# Reshaping a minibinder for a Neokomagataea monooxygenase

On the antibiotic biosynthesis monooxygenase from Neokomagataea, a helical stretch lies beside a beta strand, forming a surface that mixes hydrophobic, polar and charged side chains. This is the patch covered by the 81-residue helical minibinder explored here. Every structure and binding effect below, however believable, is computed rather than measured.

Target sequence: MSHAVHVVAIIRVTPERAPELEAELARCLRDTRKEEGSVSYQISKDLEDIGRFTAVEEWASQAAFEAHLKAPHFQALAALSEKLEAKLDIMQLQPLDPAA

Starting binder: QRSPRSAAMRIYFAWLAEGPAGARRAFERAKRSGSLRRLSSFDFYLLKIVLMDLARSGEMSREEARREFRELIDARRREAR

This is the structural model for those sequences.
């Protein structure tokens, strides 16, 4: 049984740069959801911090997550994030098991 | 002004443009220059993926890849301090 990969990514830019980042994130969101290994993928903007966006991701396997990091839409997001001096924080997570 | 591109991003773009062989060369340059001593979480995950591909492709033995992975963990811990 392959192990699902759970990720939370927090992306922060100055408020001035938020509209440009949001447009790119929306494109990345649409393209990422088409990836074979994407179980779920959502990007949300913070209601109280204009420049902060949070991605909540589940991937079918480590290989699926690797494929995502090679995808053209991720490449474009990475390039824009660098240009905008975005701060990225990425956490790989283990969901808690309520039956523990 | 100087390019702000991190060593991890340089390795990532070499990997995209030149494949594992190019990534290996960029990785070795970054190691020699001391540019991988501290890694953000993003840089760490990019390099982890590249390192796994170097091992898979044969550009790096599995034992070498394990050693390098431990170095990346240490670099991540230095930044997190």
């Amino acid at each position: 049984m392959s192990h699902a990969v759970h990720v939370v990514a927090i992306i922060r830019v100055t408020p001035e740069r938020a509209p440009e980042l949001e447009a790119e994130l929306a494109r990345c969101l649409r393209d990422t959801r088409k990836e074979e290994g994407s179980v779920s993928y959502q990007i949300s903007k913070d209601l109280e911090d204009i420049g902060r966006f949070t991605a909540v991701e589940e991937w079918a396997s480590q290989a699926a997550f690797e494929a995502h990091l090679k995808a053209p839409h991720f490449q474009a997001l990475a390039a824009l994030s660098e240009k905008l001096e975005a701060k990225l924080d990425i956490m790989q997570l283990q969901p808690l098991d309520p039956a523990a | 002004q100087r390019s702000p591109r991190s060593a991890a991003m340089r390795i990532y773009f070499a990997w995209l443009a030149e494949g594992p062989a190019g990534a290996r060369r960029a990785f070795e340059r970054a190691k020699r220059s001391g540019s991988l001593r501290r890694l953000s979480s993003f840089d760490f995950y990019l390099l982890k993926i590249v390192l796994m591909d170097l091992a898979r492709s044969g550009e790096m033995s599995r034992e070498e890849a394990r050693r390098e992975f431990r170095e990346l963990i240490d670099a991540r811990r230095r930044e997190a301090r």

Each design makes substitutions in the parent sequence, meaning the best binder so far, and is compared with it. The starting binder has no reliable placement on the target, so its contacts are unknown.

## Y to V at position 12, L to W at position 46

What happens when the binder's first helix loses an aromatic ring and its third gains one?

Prediction: The pair is computed to be unfavorable. With no dependable pose, contacts cannot explain why.

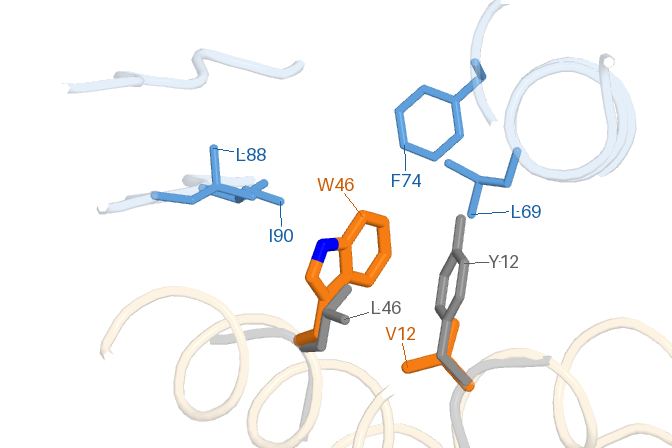
Y to V at position 12 and L to W at position 46 near target L69, F74, L88 and I90, with old side chains gray, new ones orange and target residues blue. The close-ups each come from a single predicted structure, whose polar contacts are dashed; only those that persist from model to model count as bonds in the text.

## F to Y at position 42, L to R at position 46, M to R at position 52

How does the third helix take a hydroxyl and two positive charges?

Prediction: This design is predicted to bind more weakly. Losing hydrophobic surface may matter, but its placement is uncertain.

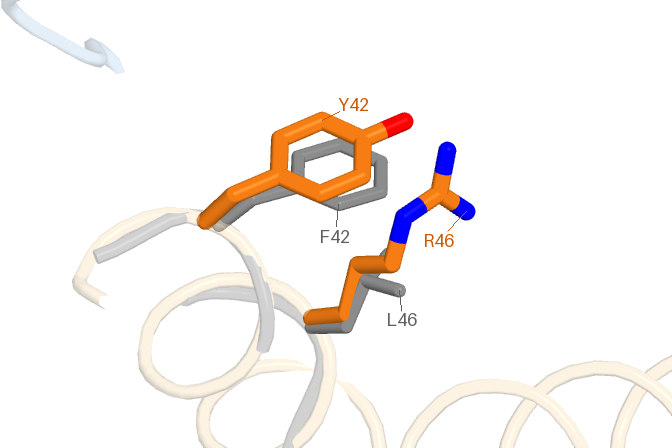
F to Y at position 42 and L to R at position 46, with no target residue close enough to draw.

## L to N at position 16, K to T at position 48, M to F at position 52

What about two small polar side chains and a new ring?

Prediction: The combination is predicted to be deleterious, and no trustworthy pose emerges.

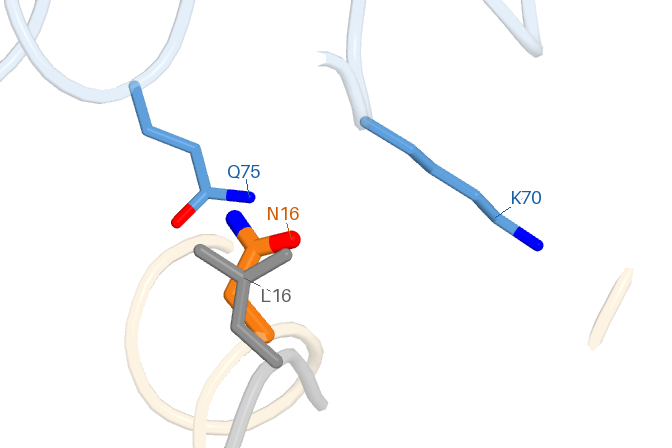
L to N at position 16, beside target K70 and Q75.

## Y to W at position 12, K to H at position 48

Does a larger aromatic, paired with a mostly uncharged histidine, suit the binder?

Prediction: These substitutions are predicted to weaken binding, with the interface still unresolved.

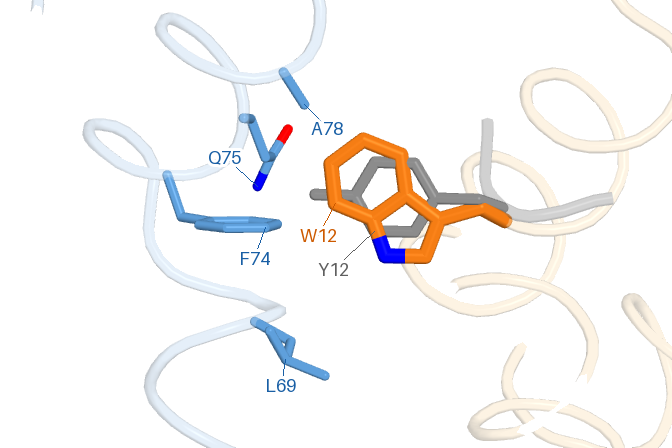
Y to W at position 12, near target L69, F74, Q75 and A78.

## M to A at position 9, D to Y at position 53

What follows from trimming a methionine and replacing an acid with a ring?

Prediction: The result is computed to be unfavorable, and neither substitution can be singled out.

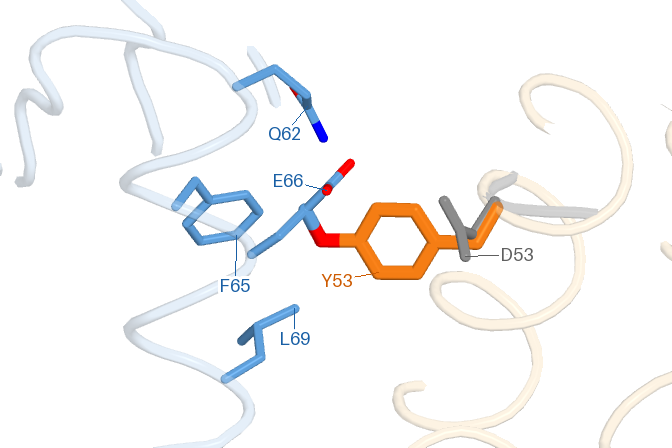
D to Y at position 53, with target Q62, F65, E66 and L69.

## W to Q at position 15, K to L at position 48

What if the first helix becomes more polar and the third more hydrophobic?

Prediction: Weaker binding is predicted, without reliable contacts to interpret.

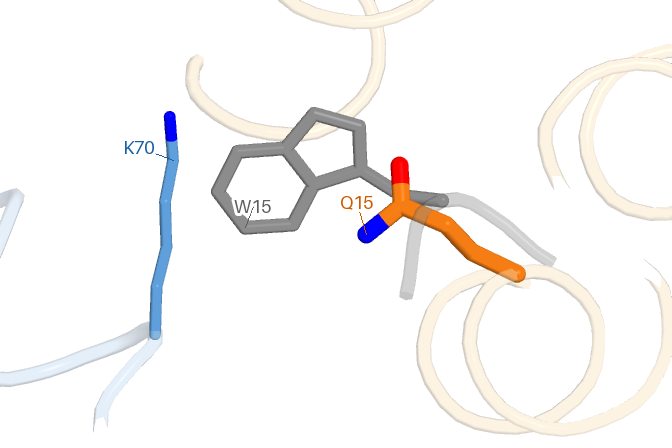
W to Q at position 15, beside target K70.

## K to L at position 48, M to E at position 52

How does a more negative third helix fare?

Prediction: This pair is predicted to be deleterious. Where the binder sits remains unclear.

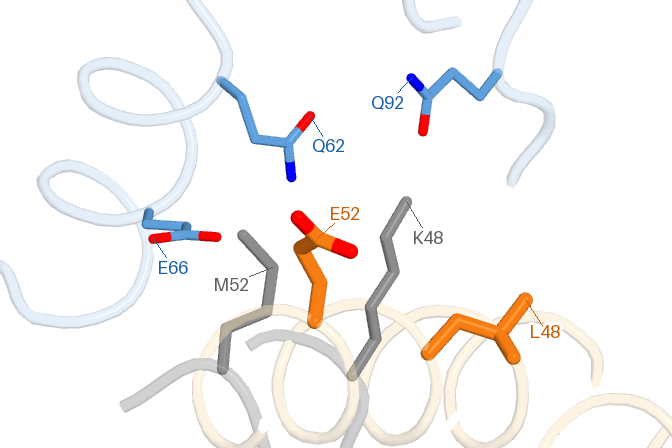
K to L at position 48 and M to E at position 52, near target Q62, E66 and Q92.

## K to Y at position 48, D to S at position 53

Can hydroxyl-bearing side chains stand in for two charged ones?

Prediction: The design is predicted to bind more weakly and has no settled pose. Every replacement of binder K48 so far accompanies a setback, suggesting that the lysine is useful, although it never changes alone.

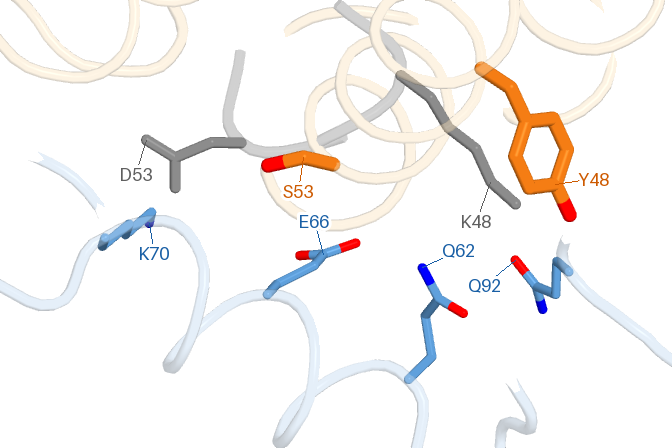
K to Y at position 48 and D to S at position 53, near target Q62, E66, K70 and Q92.

## S to W at position 41, Y to F at position 45

What does a greasier third helix, with two fewer hydroxyls, do?

Prediction: The change is predicted to be neutral. Placement stays uncertain, and the starting binder remains the parent sequence.

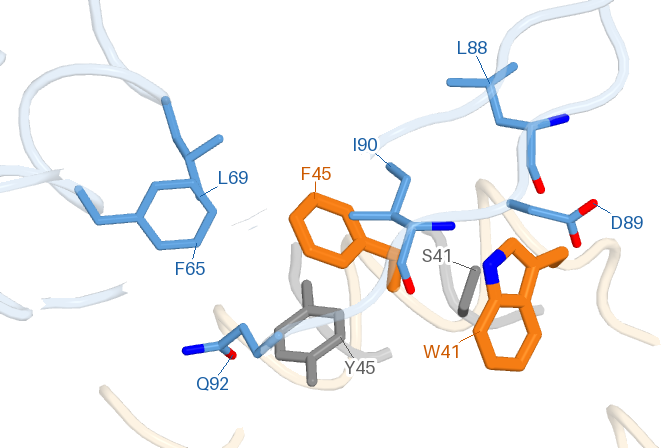
S to W at position 41 and Y to F at position 45, near target F65, D89, I90 and Q92.

## Y to F at position 12, L to F at position 46

Does phenylalanine suit both positions?

Prediction: The substitutions are computed to be unfavorable, for reasons the unresolved interface cannot reveal.

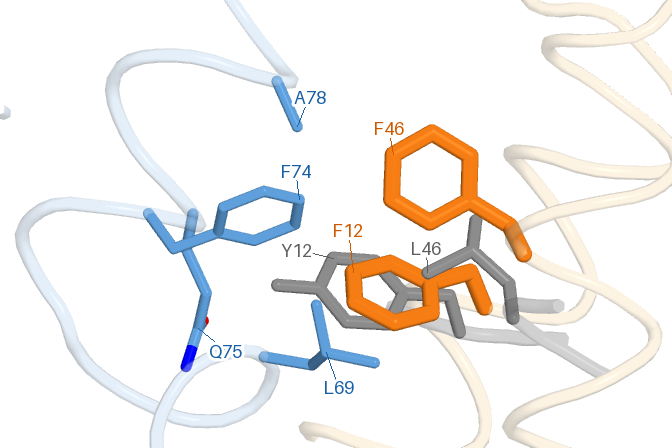
Y to F at position 12 and L to F at position 46, near target L69, F74, Q75 and A78.

## M to F at position 9, L to V at position 16

What if the first helix trades a flexible chain for a ring, and a leucine for something shorter?

Prediction: This design is predicted to bind far more tightly and becomes the parent sequence. It adopts a well-defined pose, with binder F9 against target A78, E82 and L88, and binder V16 against target Q75. The rigid ring plausibly anchors the binder between the target's helix and strand, though either substitution could contribute.

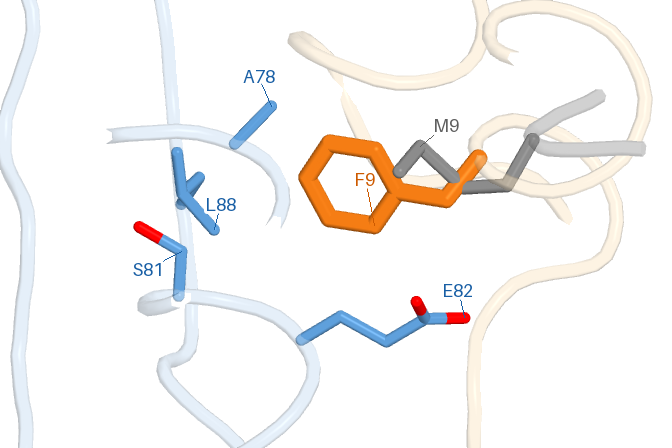
M to F at position 9, among target A78, S81, E82 and L88.

## R to N at position 2, Y to F at position 12, A to K at position 17

Binder Y12 rests against target L69, F74 and A78 and hydrogen-bonds to the L69 backbone. Binder R2 and A17 make no consistent contact. What does changing all three do?

Prediction: It is predicted to weaken binding sharply, and the defined pose disappears. Phenylalanine keeps the ring but lacks the hydroxyl, so the lost hydrogen bond is a likely cause. That fits the earlier setbacks involving position 12, though none isolates it.

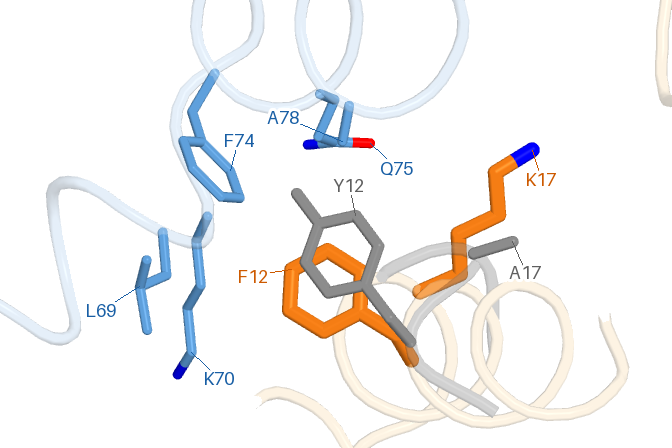
Y to F at position 12 and A to K at position 17, near target L69, F74 and A78.

## S to A at position 41, Y to S at position 45

Binder S41 hydrogen-bonds to target D89 and the I90 backbone. Binder Y45 lies against target F65, I90 and Q92, hydrogen-bonding to the last. How do smaller residues fare?

Prediction: They are computed to be unfavorable. Binder A41 touches target D89, while binder S45 contacts target I90 and bonds to its backbone. Elsewhere, binder R5 gains a salt bridge to target E82, but binder D53 approaches the like-charged target E66. Repulsion and lost aromatic packing may outweigh the gains.

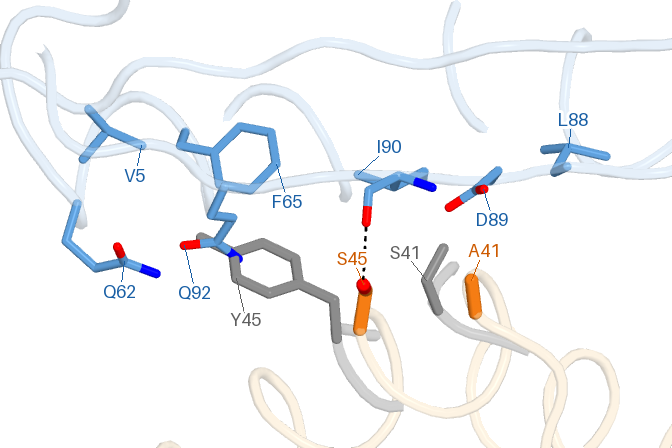
S to A at position 41 and Y to S at position 45, near target F65, D89, I90 and Q92.

## F to Y at position 42, D to Q at position 53, R to E at position 56

Binder F42 nestles against target F74, L88, D89 and I90. Binder D53 grazes target K70, and binder R56 forms a salt bridge with target E66. What comes of adding a hydroxyl and rearranging the charges?

Prediction: The set is predicted to be strongly deleterious, leaving no reliable pose. The charge reversal could repel target E66, and the hydroxyl may be costly to bury in a largely hydrophobic spot.

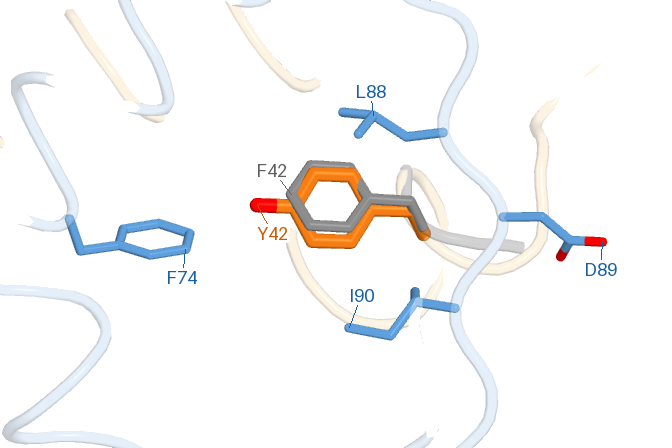
F to Y at position 42, with target F74, L88, D89 and I90.

## F to V at position 13, Y to S at position 45, M to E at position 52

Binder F13 touches target A78 and A79, binder Y45 covers target F65, I90 and Q92, and binder M52 just brushes target E66. What happens when two rings go and an acid arrives?

Prediction: The substitutions are predicted to strengthen binding greatly, and all three enter the parent sequence. The binder shifts, with its V13 meeting target A78 and E82, its S45 hydrogen-bonding to target Q62, and its E52 making no lasting contact. Binder R5 gains a salt bridge to target E82, a bond to the E85 backbone and packing against L88.

Meanwhile, binder W15 leaves target K70, and binder S41 loses its hydrogen bonds to the strand. Smaller side chains may let the helices settle into a better position. Since serine at position 45 also appears in an unfavorable design, its value probably depends on the accompanying substitutions.

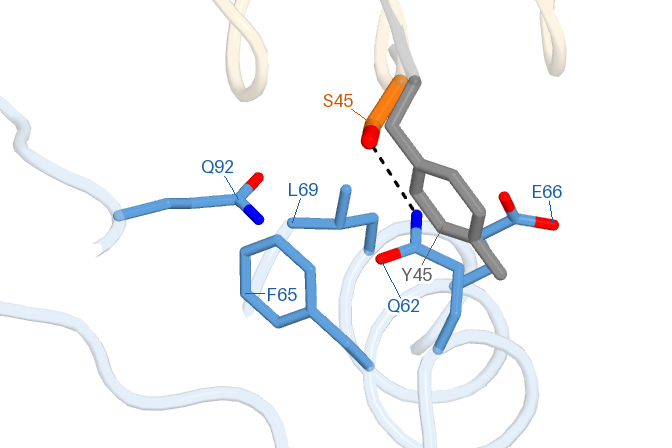
Y to S at position 45 near target Q62, F65 and Q92, with the old binder overlaid on the new pose.

## Q to S at position 1, R to L at position 5, I to V at position 49

Binder Q1 has no regular partner. Binder R5 engages target E82, E85, A86 and L88, and binder I49 lies against target E66, L69 and K70. Does shortening all three matter?

Prediction: The design is predicted to be neutral, so the parent sequence stays. Binder S1 skims target D89, binder L5 touches target E82 and L88, and binder V49 keeps the same neighbors. Binder S45 adds contact with target F65. Hydrophobic packing may offset the arginine's lost polar bonds.

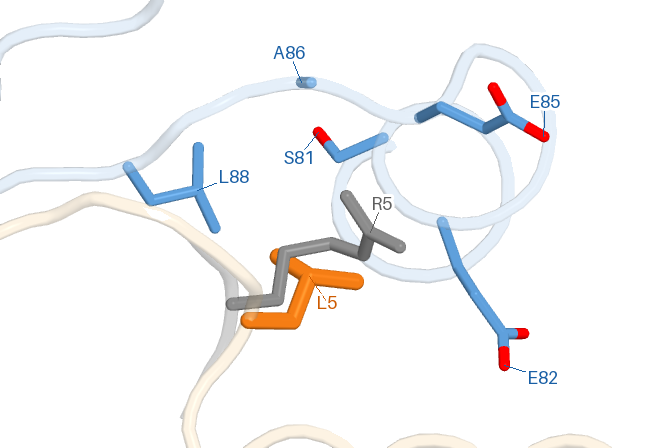
R to L at position 5, near target E82, E85, A86 and L88.

## R to L at position 5, V to L at position 13, F to Y at position 42

Binder R5 pairs with target E82, binder V13 touches target A78 and E82, and binder F42 now sits against target F65, F74 and I90. How do two leucines and a tyrosine compare?

Prediction: This design is predicted to bind more weakly. Binder L5 retains only target L88, and binder L13 keeps the valine's partners. Binder Y42 exchanges target F74 for V7, while binder Y12 loses target A78 and binder S45 gains target F65. Since leucine at position 5 is tolerated in the previous design, suspicion falls on the hydroxyl or the extra bulk at position 13.

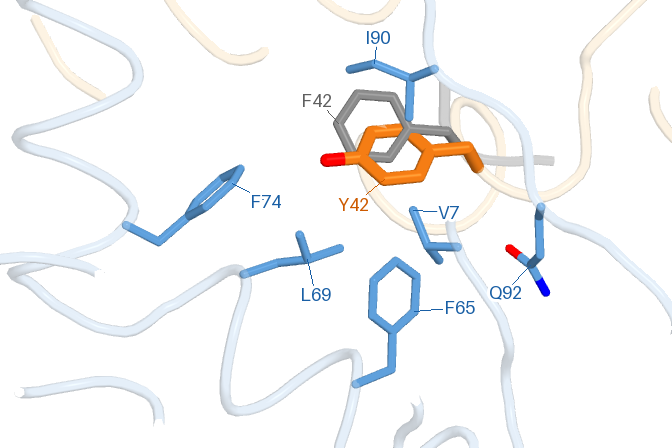
F to Y at position 42, among target V7, F65, F74 and I90.

## F to K at position 42, K to I at position 48, I to A at position 49

Binder F42 contacts target F65, F74 and I90, binder K48 forms a salt bridge with target E66, and binder I49 meets target E66, L69 and K70. What if the positive charge moves and position 49 shrinks?

Prediction: The outcome is computed to be highly unfavorable, with no dependable placement. A charge facing hydrophobic residues, a missing salt bridge and reduced packing could all contribute.

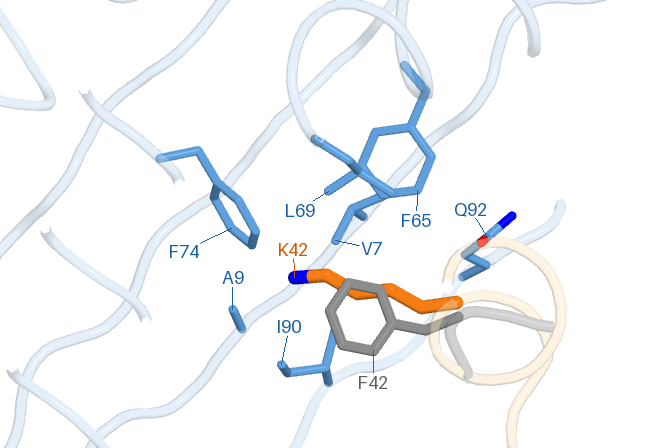
F to K at position 42, overlaid on the parent's pose near target F65, F74 and I90.

## S to N at position 41, F to S at position 42, S to R at position 45

Binder S41 touches target Q92, binder F42 occupies the hydrophobic patch, and binder S45 bonds to target Q62. How does an all-polar trio fare?

Prediction: Much weaker binding is predicted. The binder moves, placing its S42 against target D89, while its R45 forms a salt bridge with that aspartate and touches target M91. Binder N41 has no stable partner. Binder F9 gains target E82 and binder W15 and V16 reach target K70, but binder R5 loses its salt bridge and backbone bonds. The new contacts apparently cannot replace the aromatic anchor and the pose it supports.

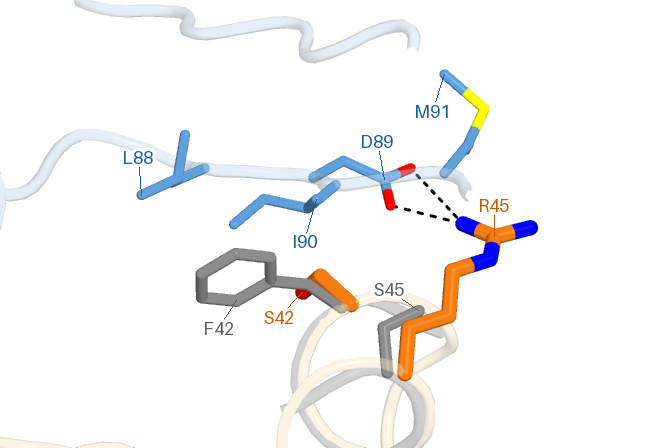
F to S at position 42 and S to R at position 45, near target L88, D89, I90 and M91.

## What this target wants from a binder

The best design carries M to F at position 9, F to V at position 13, L to V at position 16, Y to S at position 45 and M to E at position 52. It has a confidently modelled interface and is predicted to bind far more tightly than the start.

Final binder: QRSPRSAAFRIYVAWVAEGPAGARRAFERAKRSGSLRRLSSFDFSLLKIVLEDLARSGEMSREEARREFRELIDARRREAR

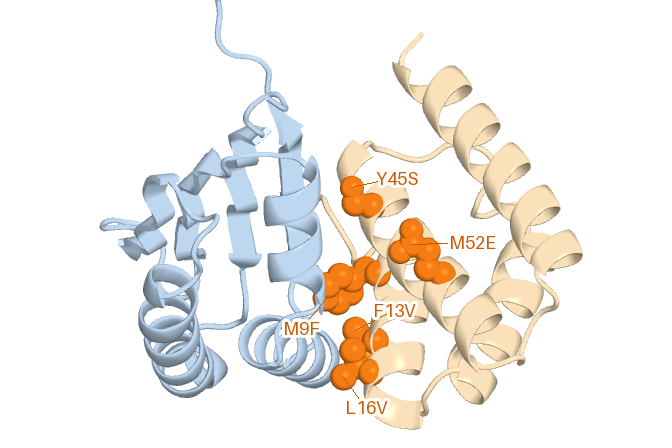
The final complex, with the target pale blue, the binder pale orange and side chains that differ from the start as orange spheres.

The predictions favor three aromatic anchors on the binder: F9 against target A78 and L88, F42 against target F65, F74 and I90, and Y12 against target F74 and A78 with a hydrogen bond to the L69 backbone. Aliphatic residues surround them, with compact binder V13 and V16 along the target's helical surface, and binder L46 and I49 over target L69.

At the edges, they favor a positive residue at binder position 48, facing target E66, and in this pose a small polar one at position 45, facing target Q62. Binder R5 makes several polar bonds but appears replaceable.

The predictions disfavor polar or charged replacements for binder F42, the loss of Y12 or K48, and acids brought close to target E66. Because every design changes several residues together, each of these preferences remains an inference.